Researcher: The target is a YbjN domain-containing protein from a Planctomycetota bacterium: MSDHSEDSVSIIDLVESVLAEDEWHYERNEETNVILSGVKCKNTTLRLAFDAKEESEILLMYGLLDGHAPADKMAEAAEFITRANFALLVGNFEMDYADGEIRFKVSVDFEGGTLTPIMIRNMISYCAITVNRYYGSLMGVLFGNLDPAEAAMAAEEADHDDDDHEHSEDCDHDAFDIEIDDSDEKPEDRA

The starting design is a 64-residue minibinder: PINQLILAKLAYERTGSREALEQVVKWRRELIEYLDRNPDDPRYNPQFMAPDRDILAMYQDRLQ

The predicted pose of the binder on its target:
């Protein structure tokens, strides 16, 4: 038997089982215990990274946007994500001021309780929905000289017109190829 | 190389170690070199490539 607690499934094993059951493409790194996955969305590919703090009973999930704020746009980016975050119920955008990396983070501290599969699915869904809502406006701020306040407002106004759609439906995890690297070979050629 | 870069960056955030930082520099360079050889790869947005060299330089400076 694994030396993980047999009376409670490890956090990362539970994440892996959910991704496998839902037929996501993912890769688990055994050295860092991080799981990488992703979903192809209409306007971008959203990469997911699951980082379990097993001893603390905390699950972190990152939605990675593959984008960095240019050095001369960090103040505008910070304003944009601050405004977007104010409206959110779950998760938040964050920016690393060292390199301008912007990502979405959902964390759950379930100490004294139980992490369930639906909680993990909800973390993924909320991340995809929120990123899809704000991604275009964020790109406009970073690369299109949009005013951050106007861009955030525009993203939120577009959402008010979408009362019978979830933006996660514009994403296809089957289309994401976790094994795509920067070589000329495609993963399907490897079996 | 992007998966290796993601893993390296997360490891660096967790530990702050020089070894993890070396991996961040390595995989950022590998990604830049790949994109230089494959400028028409539709999987990558050219706008995201613009800051990559500045980011590499910043991490290289941290190693010194």
């Amino acid at each position: 038997m694994s030396d993980h607690s047999e009376d409670s499934v490890s956090i990362i094993d539970l994440v892996e089982s959910v991704l496998a059951e839902d037929e996501w493409h993912y890769e688990r790194n055994e050295e860092t215990n991080v799981i990488l996955s992703g979903v192809k969305c209409k306007n971008t590919t959203l990469r997911l990274a699951f980082d379990a703090k097993e001893e603390s009973e905390i699950l972190l999930m990152y939605g990675l946007l593959d984008g960095h704020a240019p050095a001369d746009k960090m103040a505008e980016a910070a304003e944009f994500i601050t405004r977007a975050n104010f409206a959110l119920l779950v998760g938040n955008f964050e920016m690393d001021y060292a390199d301008g990396e912007i990502r979405f983070k959902v964390s759950v501290d379930f100490e004294g309780g139980t992490l369930t599969p639906i909680m993990i699915r909800n973390m993924i869904s909320y991340c995809a929905i929120t990123v899809n809502r704000y991604y275009g406006s964020l790109m406009g701020v970073l690369f299109g000289n949009l005013d951050p306040a106007e861009a955030a407002m525009a993203a939120e106004e577009a959402d008010h017109d979408d009362d019978d759609h979830e933006h996660s439906e514009d994403c296809d995890h089957d289309a994401f190829d976790i094994e795509i690297d920067d070589s000329d070979e495609k993963p399907e050629d490897r079996a | 190389p992007i998966n290796q870069l993601i893993l390296a960056k997360l490891a660096y955030e967790r530990t702050g170690s020089r070894e993890a930082l070396e991996q961040v520099v390595k995989w950022r360079r590998e990604l830049i070199e790949y994109l230089d050889r494959n400028p028409d790869d539709p999987r990558y947005n050219p706008q995201f490539m613009a800051p990559d060299r500045d980011i590499l330089a910043m991490y290289q400076d941290r190693l010194q």

Where do they meet?

Modeller: The binder's first helix lies across target strands bearing hydrophobic Val34, Leu36, Tyr62 and Leu64, alongside charged side chains. Its third helix meets the target's loops around His68 and Asp99 and the helical Met139 and Phe143. All structures and binding effects here are computed, not measured. Each candidate is compared with the template, the best design so far.

Researcher: What does K9N/E13Y do in the first helix? Lys9 forms salt bridges with target Asp96, Asp99 and Glu101, near Arg103. Glu13 pairs with that arginine, close to Asp96 and Glu101.

Modeller: Predicted affinity falls sharply. Neither new residue holds a steady contact, and binder Tyr59 loses its packing against target Asp99. Removing the salt bridges probably outweighs any relief from like charges, though the replacements' separate effects are unknown.

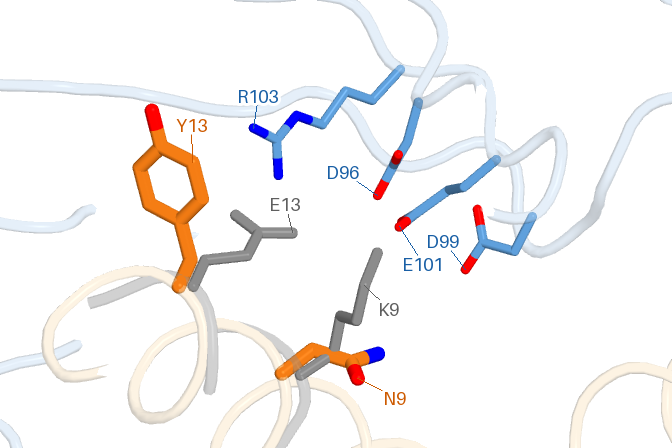
K9N/E13Y beside target Asp96, Asp99, Glu101 and Arg103, with old side chains gray, new ones orange and target residues blue. The close-ups each come from a single predicted structure, whose polar contacts are dashed; only those that persist from model to model count as bonds in the text.

Researcher: And R43Q/D52E? Arg43, in a binder loop, rests against target Ile180, while Asp52 in the third helix has no steady partner.

Modeller: A predicted gain, so this candidate becomes the template. Gln43 hydrogen-bonds to target Arg47, and Glu52 grazes target His68. A neutral amide may suit Arg47 better than another positive charge, and glutamate generally favors helices more than aspartate. Either could contribute.

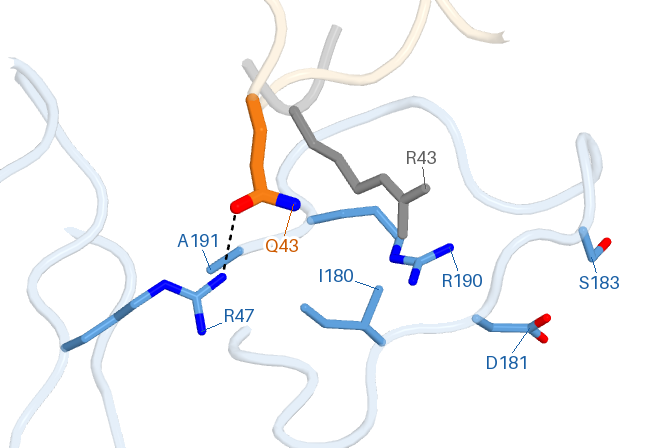
R43Q with target Arg47, Ile180 and Asp181.

Researcher: How about N3S/P42A? In this template, first-helix Asn3 packs against target Leu36 and hydrogen-bonds to Glu27 and the Ile178 backbone. Loop residue Pro42 has no stable contact.

Modeller: Predicted affinity falls. Ser3 keeps the hydrogen bonds but leaves Leu36, Ala42 brushes target Lys40, and binder Ile55 loses its contact with target Asp99. Reduced packing or a looser loop could be responsible.

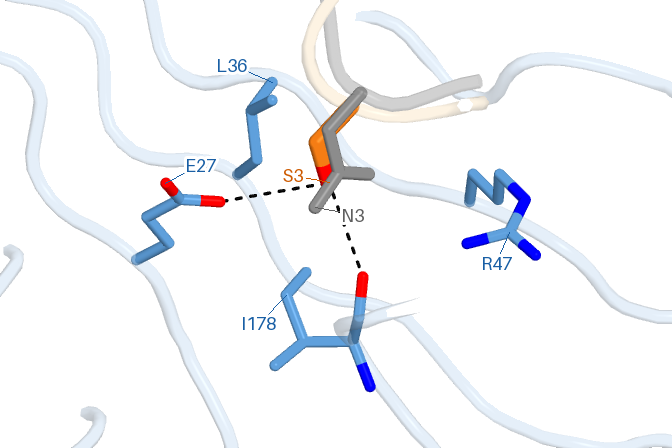
N3S among target Glu27, Leu36, Arg47 and Ile178.

Researcher: What about A57K? Ala57, in the third helix, makes no lasting contact with the target.

Modeller: Predicted affinity is essentially unchanged. Lys57 finds no partner either, so its charge apparently adds little. The template keeps alanine.

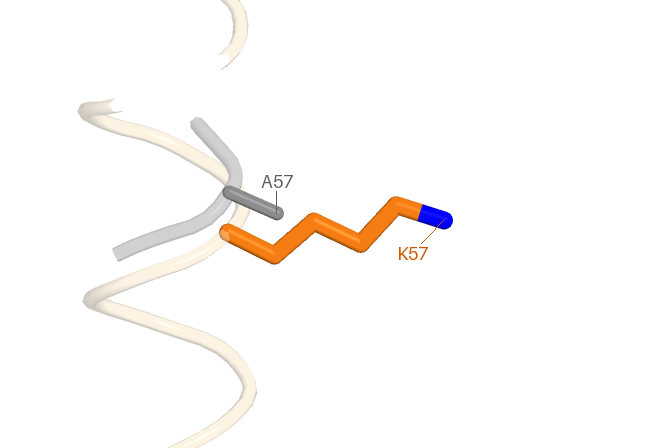
A57K, with no target residue close enough to be drawn.

Researcher: Y34F removes a hydroxyl in the second helix, where Tyr34 currently has no steady target contact. What happens?

Modeller: The prediction stays level. Phe34 leans against target Asp182, but a nonpolar ring presumably gains little from a carboxylate. Tyrosine stays.

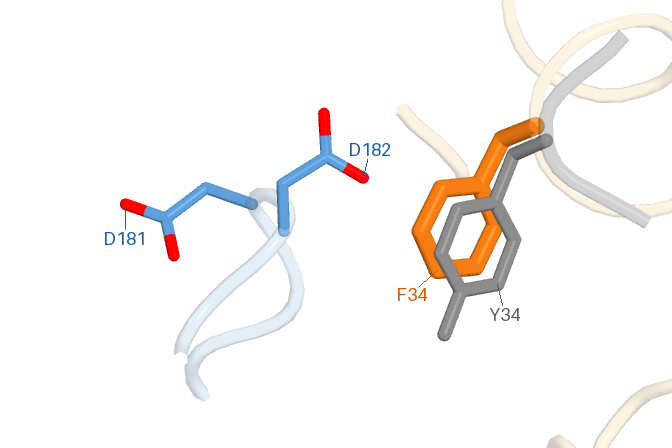
Y34F near target Asp181 and Asp182.

Researcher: Does I6M matter? Ile6, in the first helix, sits against target Leu64.

Modeller: It brings a predicted loss. Met6 retains Leu64 and reaches target Leu36 and Arg47, while binder Asn3 loses its hydrogen bond to the target's Ile178 backbone. The wider reach doesn't explain the loss; perhaps compact, branched isoleucine fits better than flexible methionine.

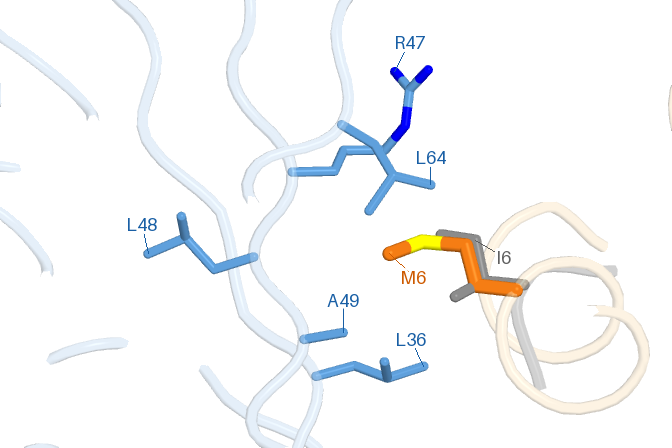
I6M beside target Leu36, Arg47 and Leu64.

Researcher: What follows from E52P, given that Glu52 only grazes target His68?

Modeller: A large predicted loss. Pro52 has no steady contact, and the binder shifts. Its Gln47 leaves target Phe143, its Phe48 leaves Asp66, and its Asn3 releases Glu27. Proline lacks a backbone amide hydrogen and probably distorts the third helix, disturbing contacts well beyond its own.

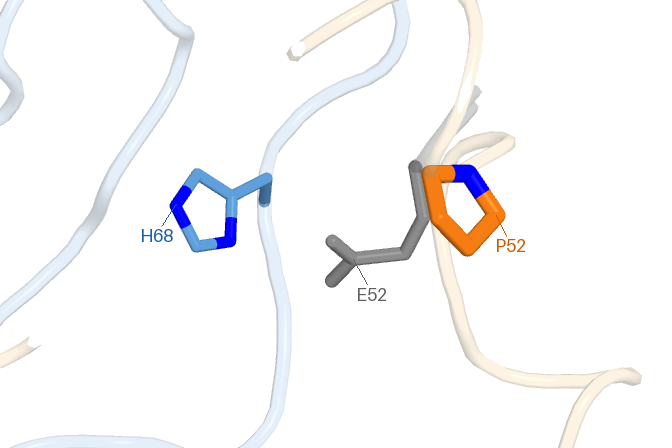
E52P next to target His68.

Researcher: Consider E13R/R14K in the first helix. Glu13 pairs with target Arg103 despite nearby Asp96 and Glu101. Arg14 pairs with target Asp51, close to Lys53.

Modeller: Predicted affinity drops steeply. Arg13 bridges to Asp96 instead of Arg103, Lys14 retains Asp51, and binder Asn3 loses its bond to target Ile178. The charge reversal is the likelier cause, since it sacrifices the Arg103 pairing, but it isn't isolated here.

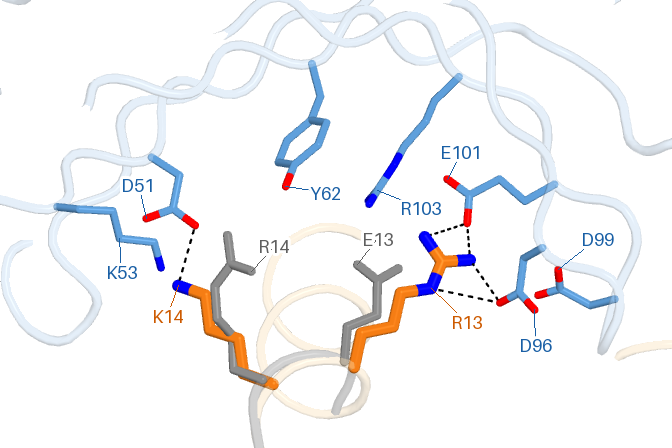
E13R/R14K with target Asp51, Lys53, Asp96 and Arg103.

Researcher: How does N3F fare? Asn3 has its hydrogen bonds to target Glu27 and Ile178, plus packing against Leu36.

Modeller: Predicted affinity holds about steady. Phe3 lies against target Glu27, Leu36, Ser37, Phe176 and Ile178. Broader packing seems to compensate for the missing hydrogen bonds. Asparagine remains in the template.

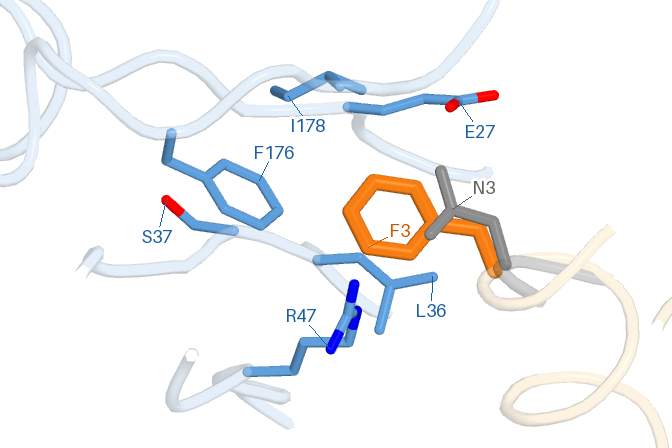
N3F among target Glu27, Leu36, Ser37, Phe176 and Ile178.

Researcher: And D41V, at a binder loop position with no steady target partner?

Modeller: No appreciable predicted change, and it isn't carried forward. Val41 is also unpartnered. Binder Gln43 loses its hydrogen bond to target Arg47, which suggests that bond is dispensable.

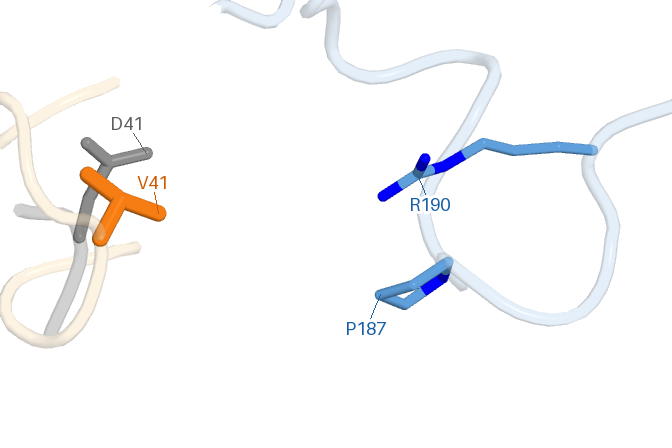
D41V near target Pro187 and Arg190.

Researcher: What about N3D/N38F? Asn3 touches target Glu27, Leu36 and Ile178, whereas loop residue Asn38 holds no contact.

Modeller: The predicted loss is large. Asp3 still meets Leu36, but loses the hydrogen bonds and puts negative charge beside Glu27. Phe38 finds no partner. Repulsion is a plausible cause, although a bulky hydrophobic residue in the loop could also contribute.

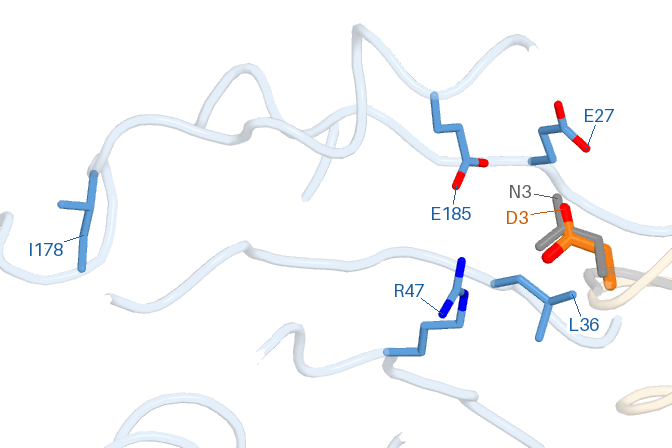
N3D beside target Glu27, Leu36 and Ile178.

Researcher: R28E/R62Q replaces Arg28 in the second helix, which skims target His68, and Arg62 in the third, which skims target Ala98. What is the outcome?

Modeller: Predicted affinity falls a long way. Neither new residue holds a contact, and the binder repositions, its Lys9 giving up target Asp96 and hydrogen-bonding to His68. The slight original contacts hardly explain this. The arginines may complement the acidic target at a distance or stabilize the binder's fold.

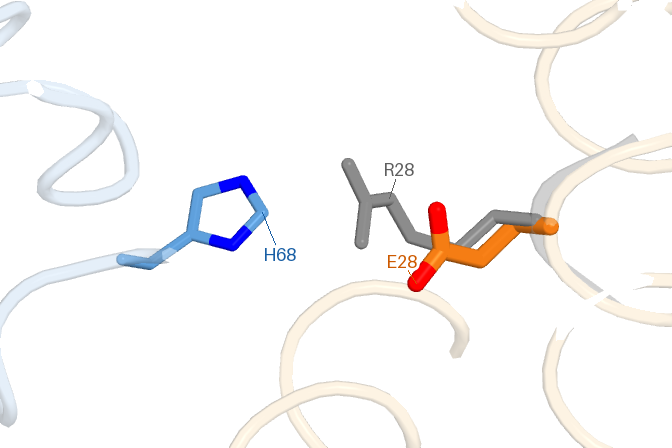
R28E near target His68.

Researcher: What does L7D/P42G do? First-helix Leu7 nestles against target Asn29, Val34 and Leu36, and Pro42 has no steady partner.

Modeller: Predicted affinity falls, and the binder shifts. Asp7 hydrogen-bonds to Asn29 but leaves Val34 and Leu36, while Gly42 just reaches target Thr45. A carboxylate probably suits that hydrophobic patch poorly, and glycine may loosen the loop.

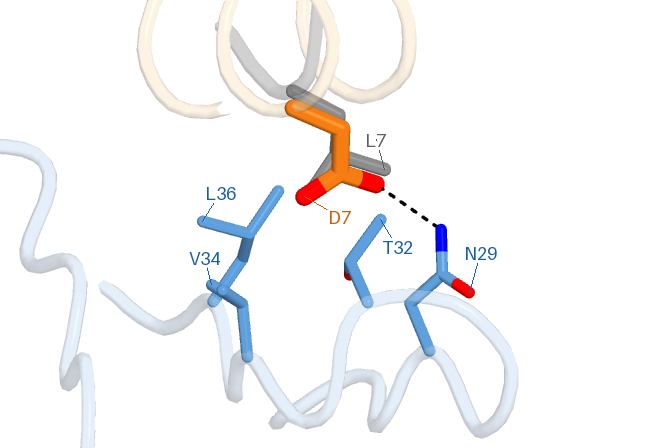
L7D with target Asn29, Thr32, Val34 and Leu36.

Researcher: How about R14K/Q43E? Arg14 forms a salt bridge with target Asp51, and Gln43 a hydrogen bond with target Arg47.

Modeller: Predicted affinity barely moves, and the template stands. Lys14 preserves its bridge. Glu43 forms one with Arg47, perhaps offset by nearby target Asp66 and Asp181. Binder Asn3 again loses its bond to target Ile178. Lysine looks tolerated here, pointing further toward E13R as the cause of the earlier predicted loss.

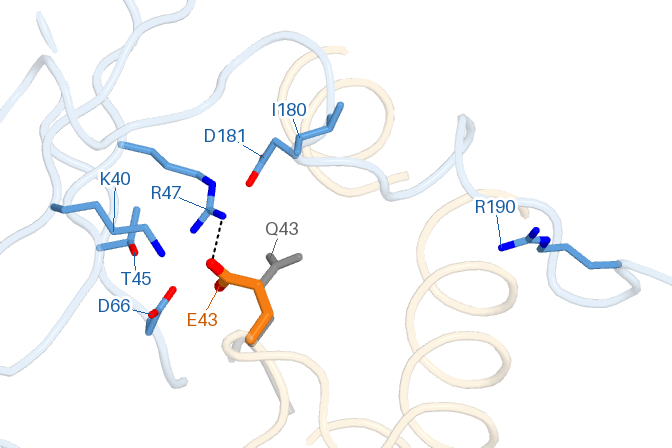
Q43E among target Arg47, Asp66 and Asp181.

Researcher: And D41E/E52R? Asp41 has no steady partner, and Glu52 lightly touches target His68.

Modeller: That gives a predicted loss. Glu41 remains unpartnered, Arg52 forms a salt bridge with target Asp66, and binder Arg28 bonds to target His68 and Asp99. These added contacts don't account for the result, so a new salt bridge is no guarantee of a predicted gain.

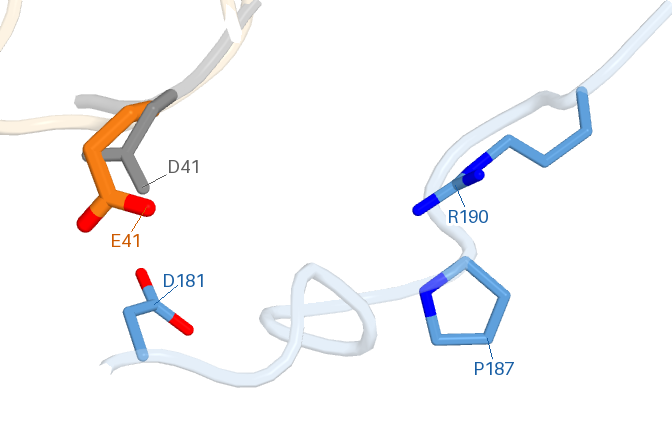
D41E near target Asp181, Pro187 and Arg190.

Researcher: What happens with P51V? Pro51 sits in the third helix without a steady target contact.

Modeller: Predicted affinity rises, and this candidate becomes the template. Val51 packs against target His68, Pro70 and Phe143. Its branched, nonpolar side chain likely fills space among those rings, and removing proline may also regularize the helix.

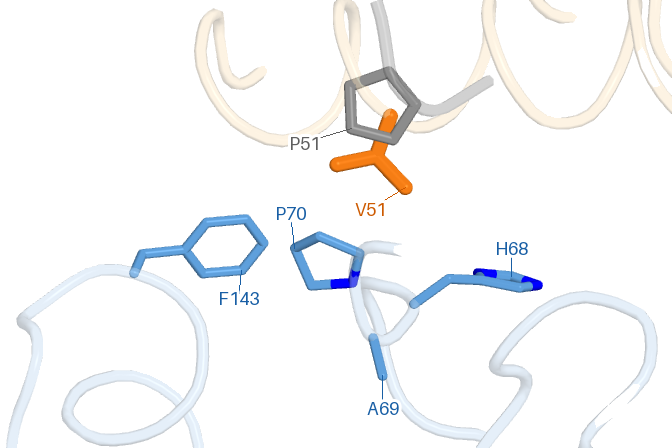
P51V beside target His68, Ala69, Pro70 and Phe143.

Researcher: What about Q47D in the same helix? Binder Gln47 rests against target Phe143.

Modeller: There is little predicted difference. Asp47 keeps that contact, suggesting it doesn't depend on glutamine's length or neutrality. The template retains glutamine.

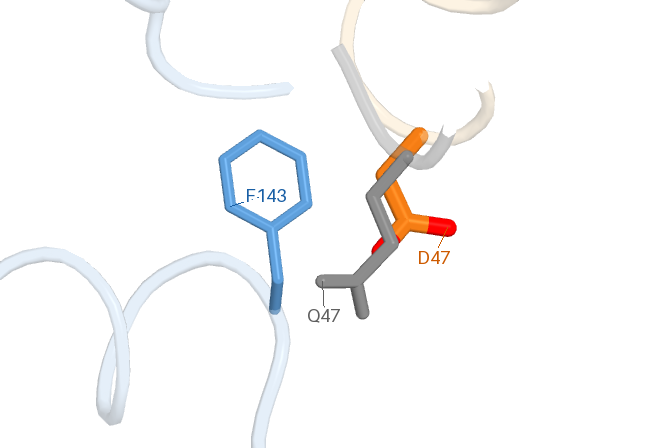
Q47D next to target Phe143.

Researcher: How does K9I/R28I fare? Lys9 bridges to target Asp96, Asp99 and Glu101, while Arg28 brushes target His68.

Modeller: Predicted affinity falls heavily. No reliable binding arrangement emerges, so the new contacts are unknown. Isoleucine cannot pair with the acidic cluster, which fits the large predicted loss with K9N/E13Y. However, Arg28 also changes in another candidate with a large predicted loss, so either replacement could matter.

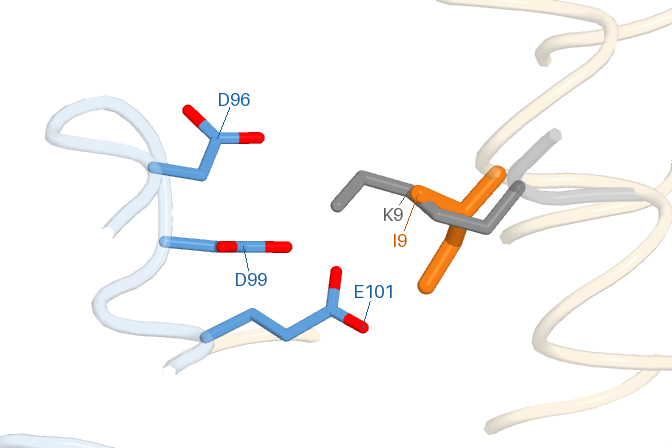
K9I laid onto the template's pose, beside target Asp96, Asp99 and Glu101.

Researcher: Which design is best overall?

Modeller: The one carrying R43Q/P51V/D52E, with a confidently modelled interface and a large predicted gain over the start: PINQLILAKLAYERTGSREALEQVVKWRRELIEYLDRNPDDPQYNPQFMAVERDILAMYQDRLQ

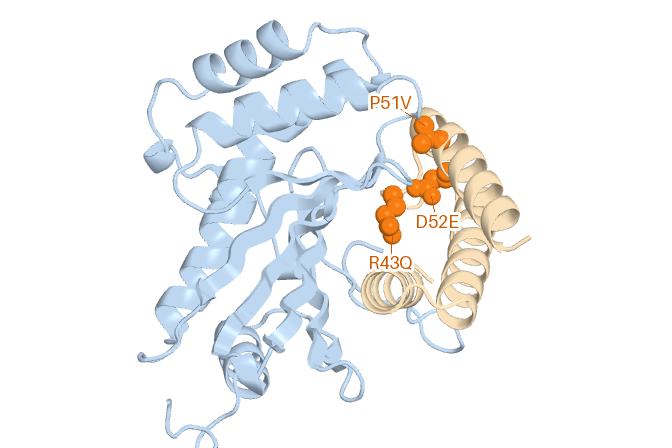
The final complex, with the target pale blue, the binder pale orange and side chains that differ from the start as orange spheres.

Researcher: So what does this target want from a binder?

Modeller: In the first helix, the predictions favor Lys9 facing target Asp96, Asp99 and Glu101, Glu13 facing Arg103, and a positive residue at 14 facing Asp51. They favor Ile6 against target Leu64 and Leu7 against Val34 and Leu36. Binder position 3 accepts asparagine or phenylalanine.

In the third helix, they favor a compact hydrophobic residue at 51, against target His68, Pro70 and Phe143. Binder Phe48, Ile55, Met58 and Tyr59 also form part of the modelled interface, though no replacement probes them. Glu52 is favored together with Gln43 in the preceding loop.

The predictions argue against methionine at binder position 6 and proline at 51 or 52. With less certainty, because these replacements come in pairs, they also argue against aspartate at 3 or 7, removing the charges at 9 and 13, and replacing Arg28, Pro42 or Arg62.